Engineer: A lone aspartate sits among hydrophobic side chains on a helix of our target, the Antitoxin SocA-like Panacea domain-containing protein from Actinoplanes.

Its sequence is: MTTNADSVLAAIDRERPGLRLGKKILLLFFVQGHHLADTGEPLFAEPMYATGSGVDVDDVTGEPAPLPADDLYLESIGYAVERYAALVPADLRALIQVSQPWQAATKPGTGSRIEWAHLRDWFRRPDETDDPDDERPNRAAGARAETLWADRRPE

The starting minibinder, with three helices, is: ELEAHRERNAGITESELKARVRARVEEIRERVRSGGDISEEEAADLALRAYVQIWIYRDIKRLE

Structure prediction before any mutation:
């Protein structure tokens, strides 16, 4: 079962008001990728395509839409908002364009379609590091990263 | 956007980037501690923007 992209945009707006449509469309890449990683299923069914501006998503209108009713969907959306919504669009586009799913979709013969299986696999990759400071922070962890930074400081 | 990040980070090591990011985060924390002009919420956003540069750098290196 899935929701639709406009409902995801509405939930993003509730979590973080005032974002431009173009940025919210970039956030859809991360919402979908993390949901696929966590559940194996897409959150929304609209195809995504690799573009020079990052991604485009079929049938997105930006019109008001009901919020997703499912708490799991709202949790996945909130997770992505916490990790990515504070980033500037240029950095969101860089994270998208460097990813294997985006790179694969730019190859000839793909129709620019970003494959769900590639997104799932990309977002399931562990972050391998020998440095404990290398954990990827999010906005909630930005508050907790302040705590983490304090825990690592000598008193 | 990818090419711009490559050019911006050309010739620096991951250790140099991490040091730059840590220094930036310390500057942000000092603005909050000194009663500066930003809230803790704003500081968390700024810190996240600094830390993501390490993620982008690593992902770019994986393409190479």
């Amino acid at each position: 079962m899935t929701t639709n992209a406009d409902s995801v945009l509405a939930a993003i707006d509730r979590e973080r008001p005032g974002l431009r449509l173009g940025k919210k469309i970039l956030l859809l890449f991360f919402v979908q990728g993390h949901h696929l990683a966590d559940t194996g299923e897409p959150l929304f069914a609209e195809p995504m395509y690799a573009t020079g501006s990052g991604v485009d998503v079929d049938d997105v209108t930006g019109e008001p839409a009901p919020l997703p009713a499912d708490d799991l969907y709202l949790e996945s959306i909130g997770y992505a908002v916490e990790r990515y919504a504070a980033l500037v669009p240029a950095d969101l586009r860089a994270l998208i364009q460097v990813s294997q799913p985006w790179q694969a979709a730019t190859k000839p013969g793909t129709g620019s379609r970003i494959e769900w299986a590639h997104l799932r696999d990309w977002f399931r990759r562990p972050d391998e590091t020998d440095d404990p400071d290398d954990e990827r922070p999010n906005r909630a962890a930005g508050a907790r990263a302040e705590t983490l930074w304090a825990d690592r400081r000598p008193e | 956007e990818l090419e711009a990040h490559r050019e911006r980070n050309a010739g620096i090591t991951e250790s140099e980037l991490k040091a730059r990011v840590r220094a930036r985060v310390e500057e942000i924390r000092e603005r909050v501690r000194s009663g500066g002009d930003i809230s803790e919420e704003e500081a968390a956003d700024l810190a996240l923007r600094a830390y993501v540069q390490i993620w982008i750098y690593r992902d770019i290196k994986r393409l190479e």

Analyst: That is the target's Asp91, which hydrogen-bonds to the binder's His5 and Gln53. Every structure and binding outcome here is computed, not measured.

Engineer: The start is our working design. Where does a mutant with V52L and L63I, both in helix 3, land relative to it?

Analyst: Far below it in predicted binding. Val52 rests on the target's Leu87, Asp91 and Leu95, and Leu63 on its Val98 and Gln103. Both substitutions stay hydrophobic, so shape may matter, but the mutant has no reliable pose.

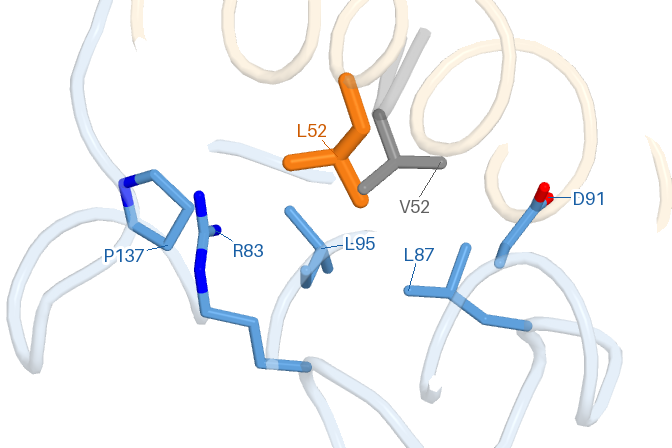
V52L near target Leu87, Asp91 and Leu95; close-ups show old side chains gray, new ones orange and target residues blue. Here and below, any dashes link polar atoms that lie close in one sampled model; the text counts only contacts that most of the models share.

Engineer: Do E41L and W55F, also in helix 3, improve the fit?

Analyst: No, predicted binding worsens sharply. Glu41 has no lasting contact, while Trp55 lies against the target's Arg136 and Pro137. A smaller ring might cover them less well, but the mutant cannot be placed with confidence.

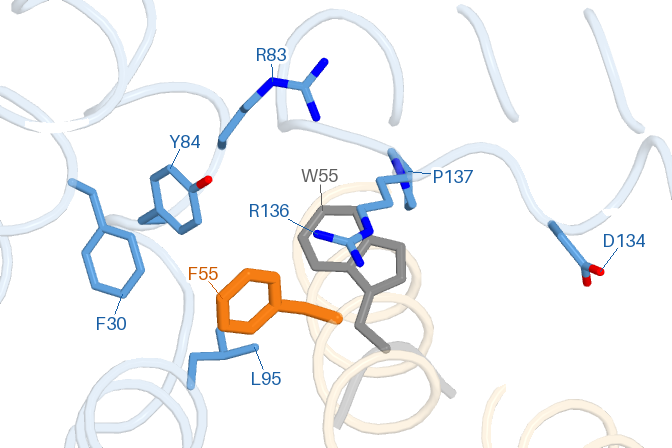
W55F overlaid on the earlier pose, near target Arg136 and Pro137.

Engineer: Does the binder attach better after R49D?

Analyst: No, it is expected to attach far less well. Arg49 hydrogen-bonds to the backbone of target Ala86 and lies along Ala86, Leu87 and Val88. Aspartate is short and cannot donate that bond, which may explain why no clear pose emerges.

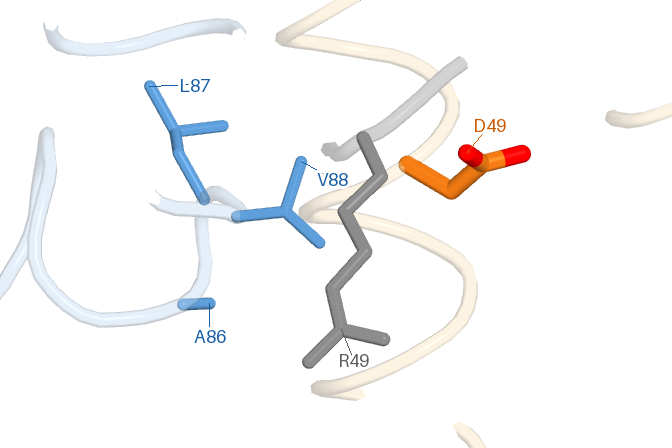
R49D overlaid on the earlier pose, beside target Ala86, Leu87 and Val88.

Engineer: Are H5W, V25I and D45W, one in each helix, favourable?

Analyst: Strongly unfavourable, as modelled. Position 5 loses its bond to target Asp91, and position 25 leaves target Trp149. Trp45 reaches Trp149 but gives up the salt bridge to target Arg16. The binder shifts and loses Arg49's backbone bond too, so new packing apparently fails to replace the polar links.

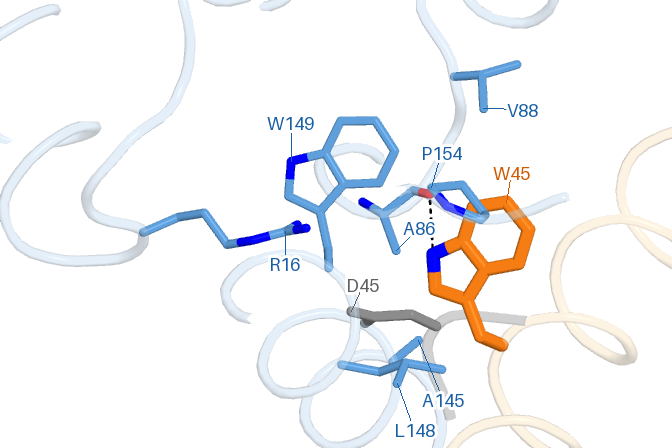
D45W with target Arg16, Ala86 and Trp149.

Engineer: What is the verdict on V25A, W55F and D59T?

Analyst: Predicted binding falls steeply. Val25 touches the target's Trp149, Trp55 its Arg136 and Pro137, and Asp59 pairs with its Arg125 and Arg136. Without a trustworthy pose, the blame cannot be divided.

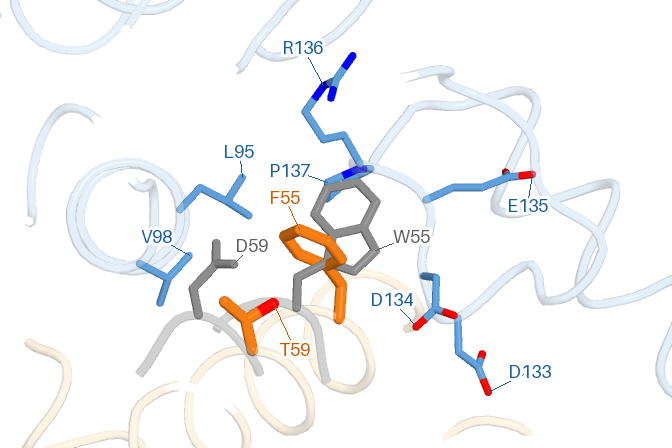
W55F and D59T near target Val98, Arg136 and Pro137.

Engineer: Where does E1D, at the binder's tip, land?

Analyst: Far lower in the predictions. Glu1 touches target Ala90 and forms a salt bridge with target Arg93. Aspartate has less reach, but that hardly explains why the whole pose becomes uncertain.

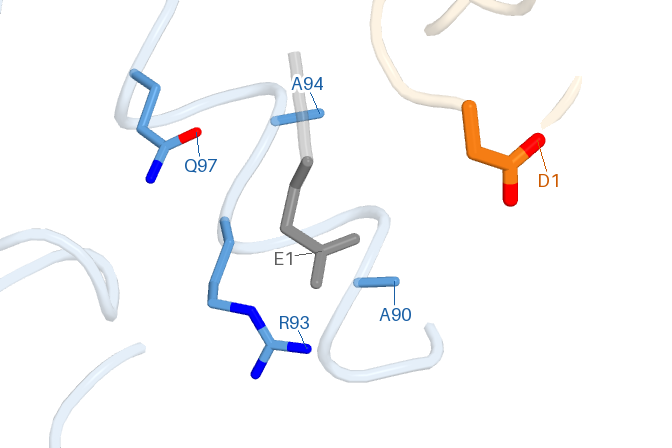
E1D overlaid on the earlier pose, near target Ala90 and Arg93.

Engineer: Do R29M, R49Q and R62L improve complementarity?

Analyst: No, computed binding is much worse, with no settled pose. Arg29 sits near the target's Arg153, and Arg62 near its Arg125 and Arg136, so removing them could ease repulsion. But Arg29 also leans on target Trp149, Arg49 holds the Ala86 loop, and the effects are inseparable.

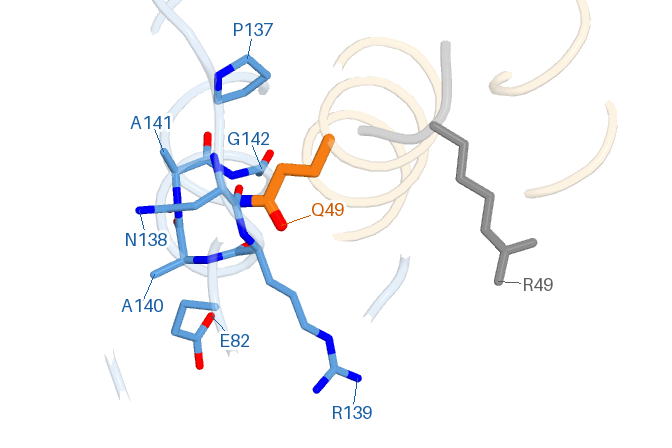
R49Q overlaid on the earlier pose, with target Glu82 and Arg139.

Engineer: Does R33E, in helix 2, help it attach?

Analyst: No, it is predicted to attach about as before. Neither side chain keeps a contact with the target, which probably makes the charge reversal harmless. The working design stays.

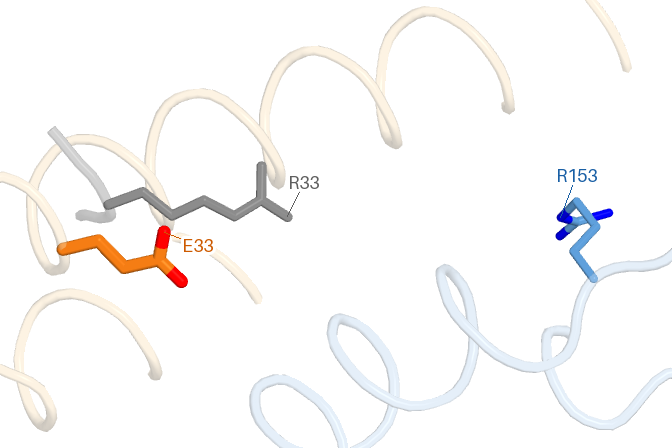
R33E with target Arg153.

Engineer: Are A44E, D45E and R49Q favourable or unfavourable?

Analyst: Very unfavourable in the prediction. Ala44 has no regular partner, but Asp45 pairs with target Arg16 and Arg49 bonds to target Ala86. Added negative charge might disturb this patch, though no dependable pose shows how.

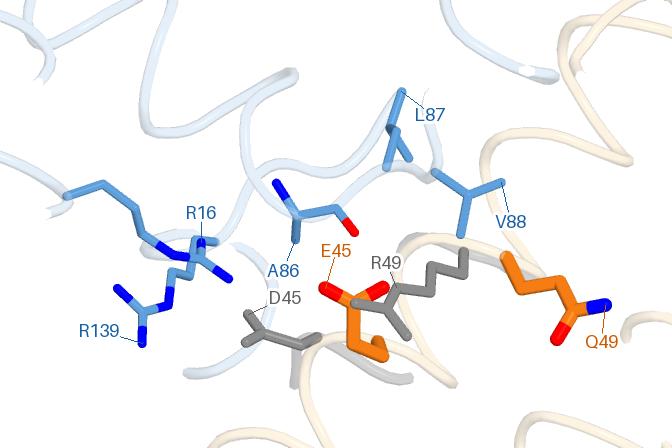
R49Q and D45E overlaid on the earlier pose, near target Arg16 and Ala86.

Engineer: What verdict do E41D, L48F and R49Y get?

Analyst: Expected binding drops heavily. Glu41 is unengaged, while Leu48 and Arg49 both rest on target Leu87. Two rings could crowd that loop, but the mutant's placement is unresolved.

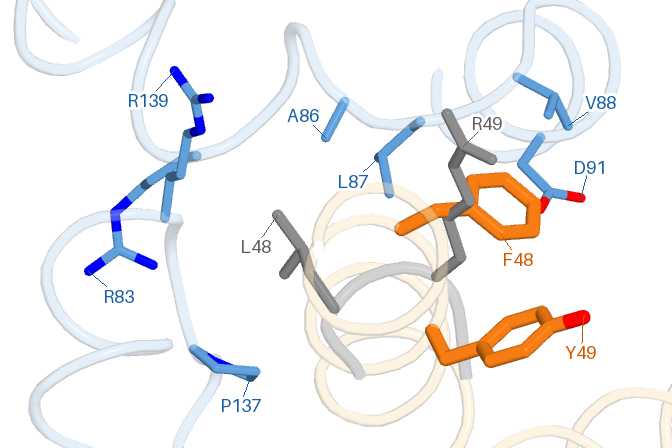
L48F and R49Y overlaid on the earlier pose, beside target Ala86 and Leu87.

Engineer: Where does W55Y alone land?

Analyst: Far below the working design, again without a firm predicted pose. Tyrosine, like phenylalanine, may be a poor stand-in for tryptophan's broad face against target Arg136 and Pro137.

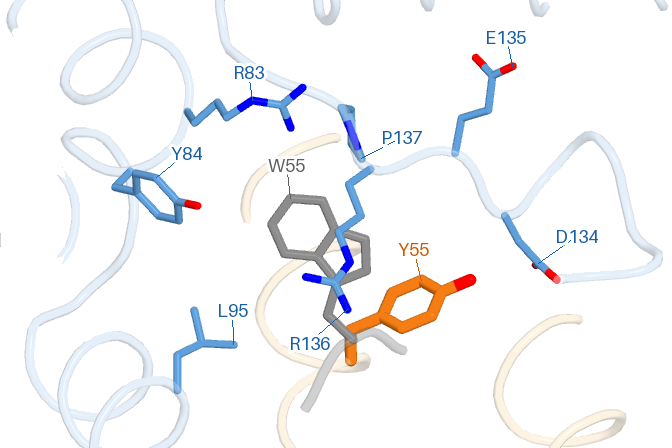
W55Y overlaid on the earlier pose, near target Arg136 and Pro137.

Engineer: Do K18R, in helix 2, and E41L improve the fit?

Analyst: No, modelled binding worsens greatly, leaving the pose uncertain. Lys18 pairs with target Asp131 and Asp134, as arginine also could, and Glu41 has no steady partner. These contacts do not explain the drop.

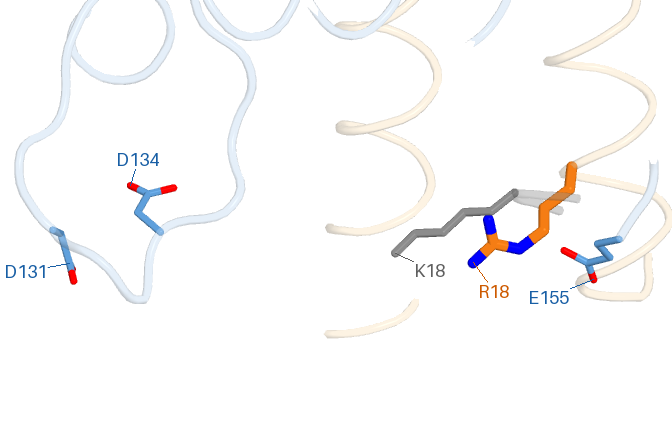
K18R with target Asp131 and Asp134.

Engineer: Does the binder attach better after D59G, late in helix 3?

Analyst: Yes, it is predicted to attach better. Asp59 lies against the target's Val98 and Trp122 and pairs with its Arg125 and Arg136, whereas glycine only grazes Val98. The binder shifts, bringing His5 onto target Ala90. Perhaps burying a carboxylate beside hydrophobic residues costs more than its salt bridges repay. D59G enters the working design.

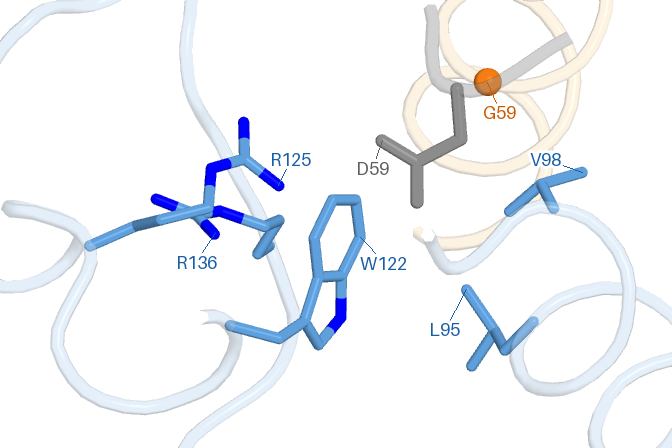
D59G with target Val98, Trp122, Arg125 and Arg136.

Engineer: Are D45E and Y51W favourable on that background?

Analyst: They look neutral in the prediction. Glu45 keeps the contacts with target Arg16 and Ala86, suggesting that either acid serves. Tyr51 only brushes target Glu135, and Trp51 finds no stable partner as the pose moves. Neither is kept.

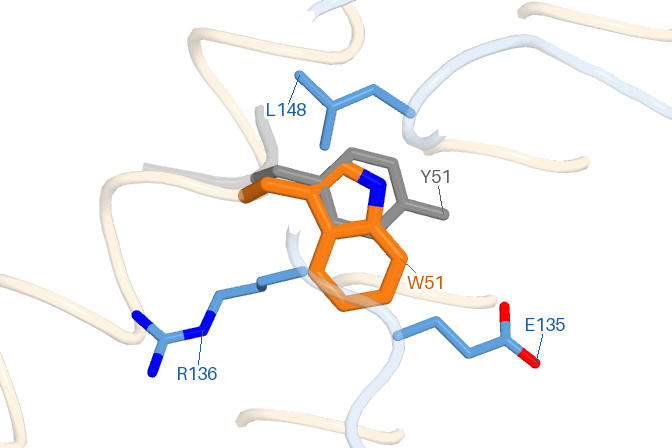
Y51W with target Glu135 and Arg136.

Engineer: What is the verdict on E1D with W55E?

Analyst: Favourable; predicted binding rises, and both carry forward. Glu1 now only skims target Arg93 and Gln97, while Asp1 bonds to Gln97 through backbone. Position 55 exchanges packing along target Asp134 to Pro137 for contact with Leu95. An acid may suit the nearby arginines, but neither substitution earns separate credit. E1D alone hurts the starting design, so context seems to matter.

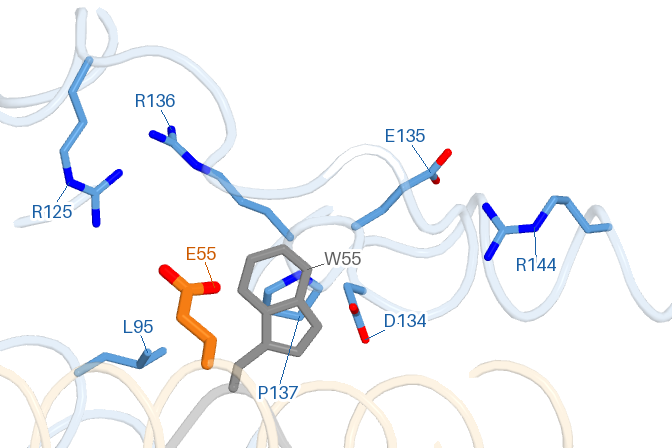
W55E with target Leu95, Arg125 and Arg136.

Engineer: Where does Y51W by itself land now?

Analyst: On par in computed binding, so it is left out. Tyr51 has no persistent contact, whereas Trp51 covers target Asp134 to Pro137 and bonds to the backbone of Glu135. More contact need not mean a gain.

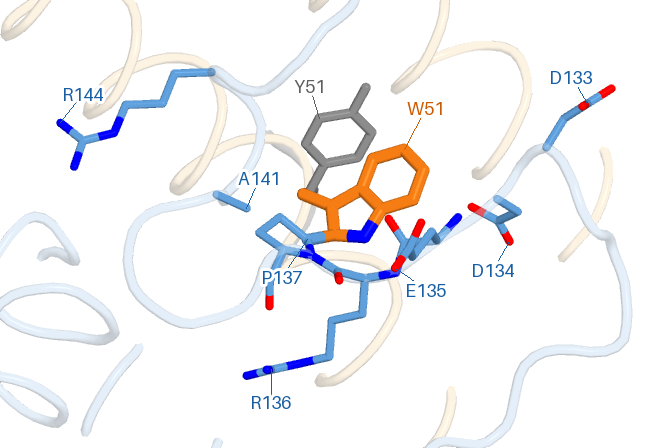
Y51W with target Asp134, Glu135, Arg136 and Pro137.

Engineer: Do L2P, E40D and E55Q improve complementarity?

Analyst: No, predicted binding is far worse, with no credible pose. Leu2 sits on the target's Ala94, Gln97 and Val98, Glu55 touches its Leu95, and Glu40 is free. Proline could disrupt helix 1 and glutamine removes a charge; either might matter.

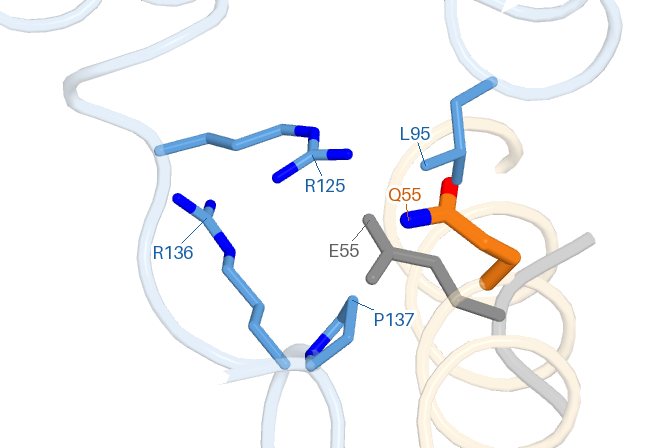
E55Q overlaid on the earlier pose, near target Leu95 and Arg136.

Engineer: Does R49Q alone make it attach better?

Analyst: No, the model has it about as before, and Arg49 stays. Glutamine keeps the bond to target Ala86's backbone and the packing on Leu87, though it leaves Val88. On this background, hydrogen bonding seems to matter more than charge.

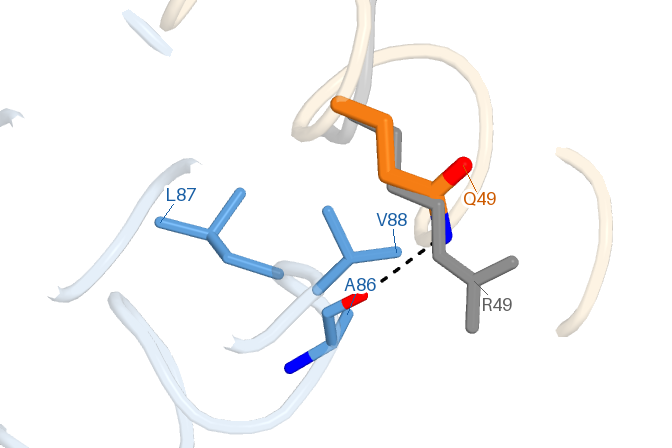
R49Q beside target Ala86, Leu87 and Val88.

Engineer: Are N9F, in helix 1, L48Q and Y51W favourable together?

Analyst: Favourable, as predicted, and all are kept. Position 9 has no steady contact either way. Leu48 lies on target Pro137 to Arg139, while Gln48 bonds to the backbone of Glu82 and touches Arg136. Trp51, unlike Tyr51, settles on target Asp131, Asp133, Asp134 and Arg136. The pose shifts, pairing Glu55 with target Arg83 and Arg29 with target Glu135, while salt bridges to target Arg139 disappear. Since Y51W alone is neutral, the gain presumably needs at least one of the others.

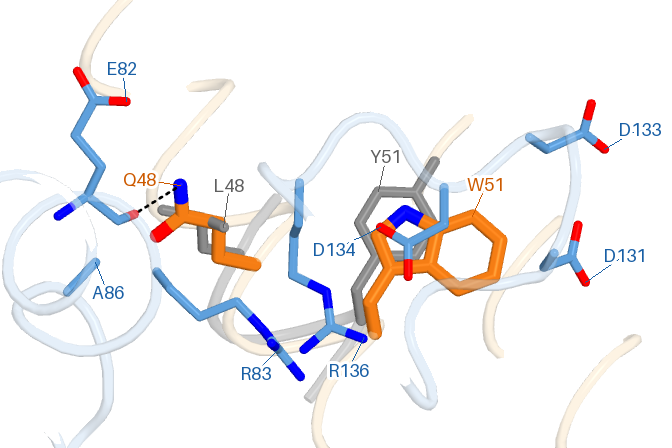
L48Q and Y51W with target Glu82, Asp134 and Arg136.

Engineer: Which design is best overall?

Analyst: This mutant, carrying E1D, N9F, L48Q, Y51W, W55E and D59G. Its interface is confidently modelled, and its predicted binding far exceeds the start's.

Its sequence is: DLEAHRERFAGITESELKARVRARVEEIRERVRSGGDISEEEAADLAQRAWVQIEIYRGIKRLE

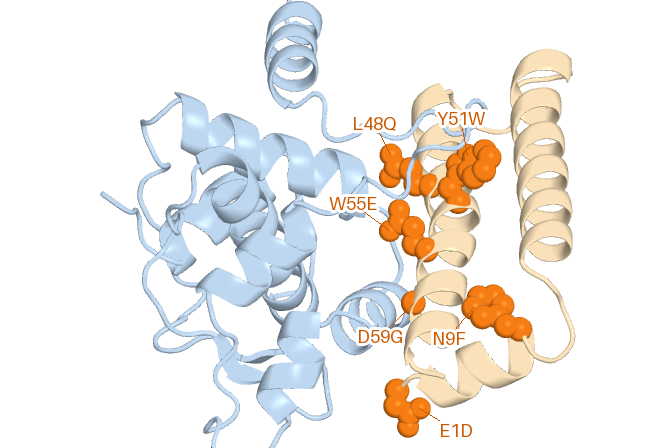
The final complex, target pale blue and binder pale orange, with side chains that differ from the start as orange spheres.

Engineer: What does this target want from a binder?

Analyst: The predictions favor hydrophobic side chains at binder positions 2, 52, 56 and 63, covering the target's Leu87, Ala94, Leu95 and Val98, with His5 and Gln53 bonding to its Asp91. They favor hydrogen-bond donors at 48 and 49 for the backbone of target Glu82 and Ala86, and glycine at 59.

Around that core, the best model matches charges. Acids at binder positions 45 and 55 meet the target's Arg16, Arg83 and Arg136. Arginines at 22, 29, 58 and 62 meet its acidic loop from Glu128 to Glu135, where the binder's Trp51 also rests, though most of these contacts are not tested singly.

The predictions argue against aspartate at 49 or 59 and, in the starting design, tyrosine at 55. They also warn against assuming that a conservative substitution is safe, or that its effect holds once the pose has moved.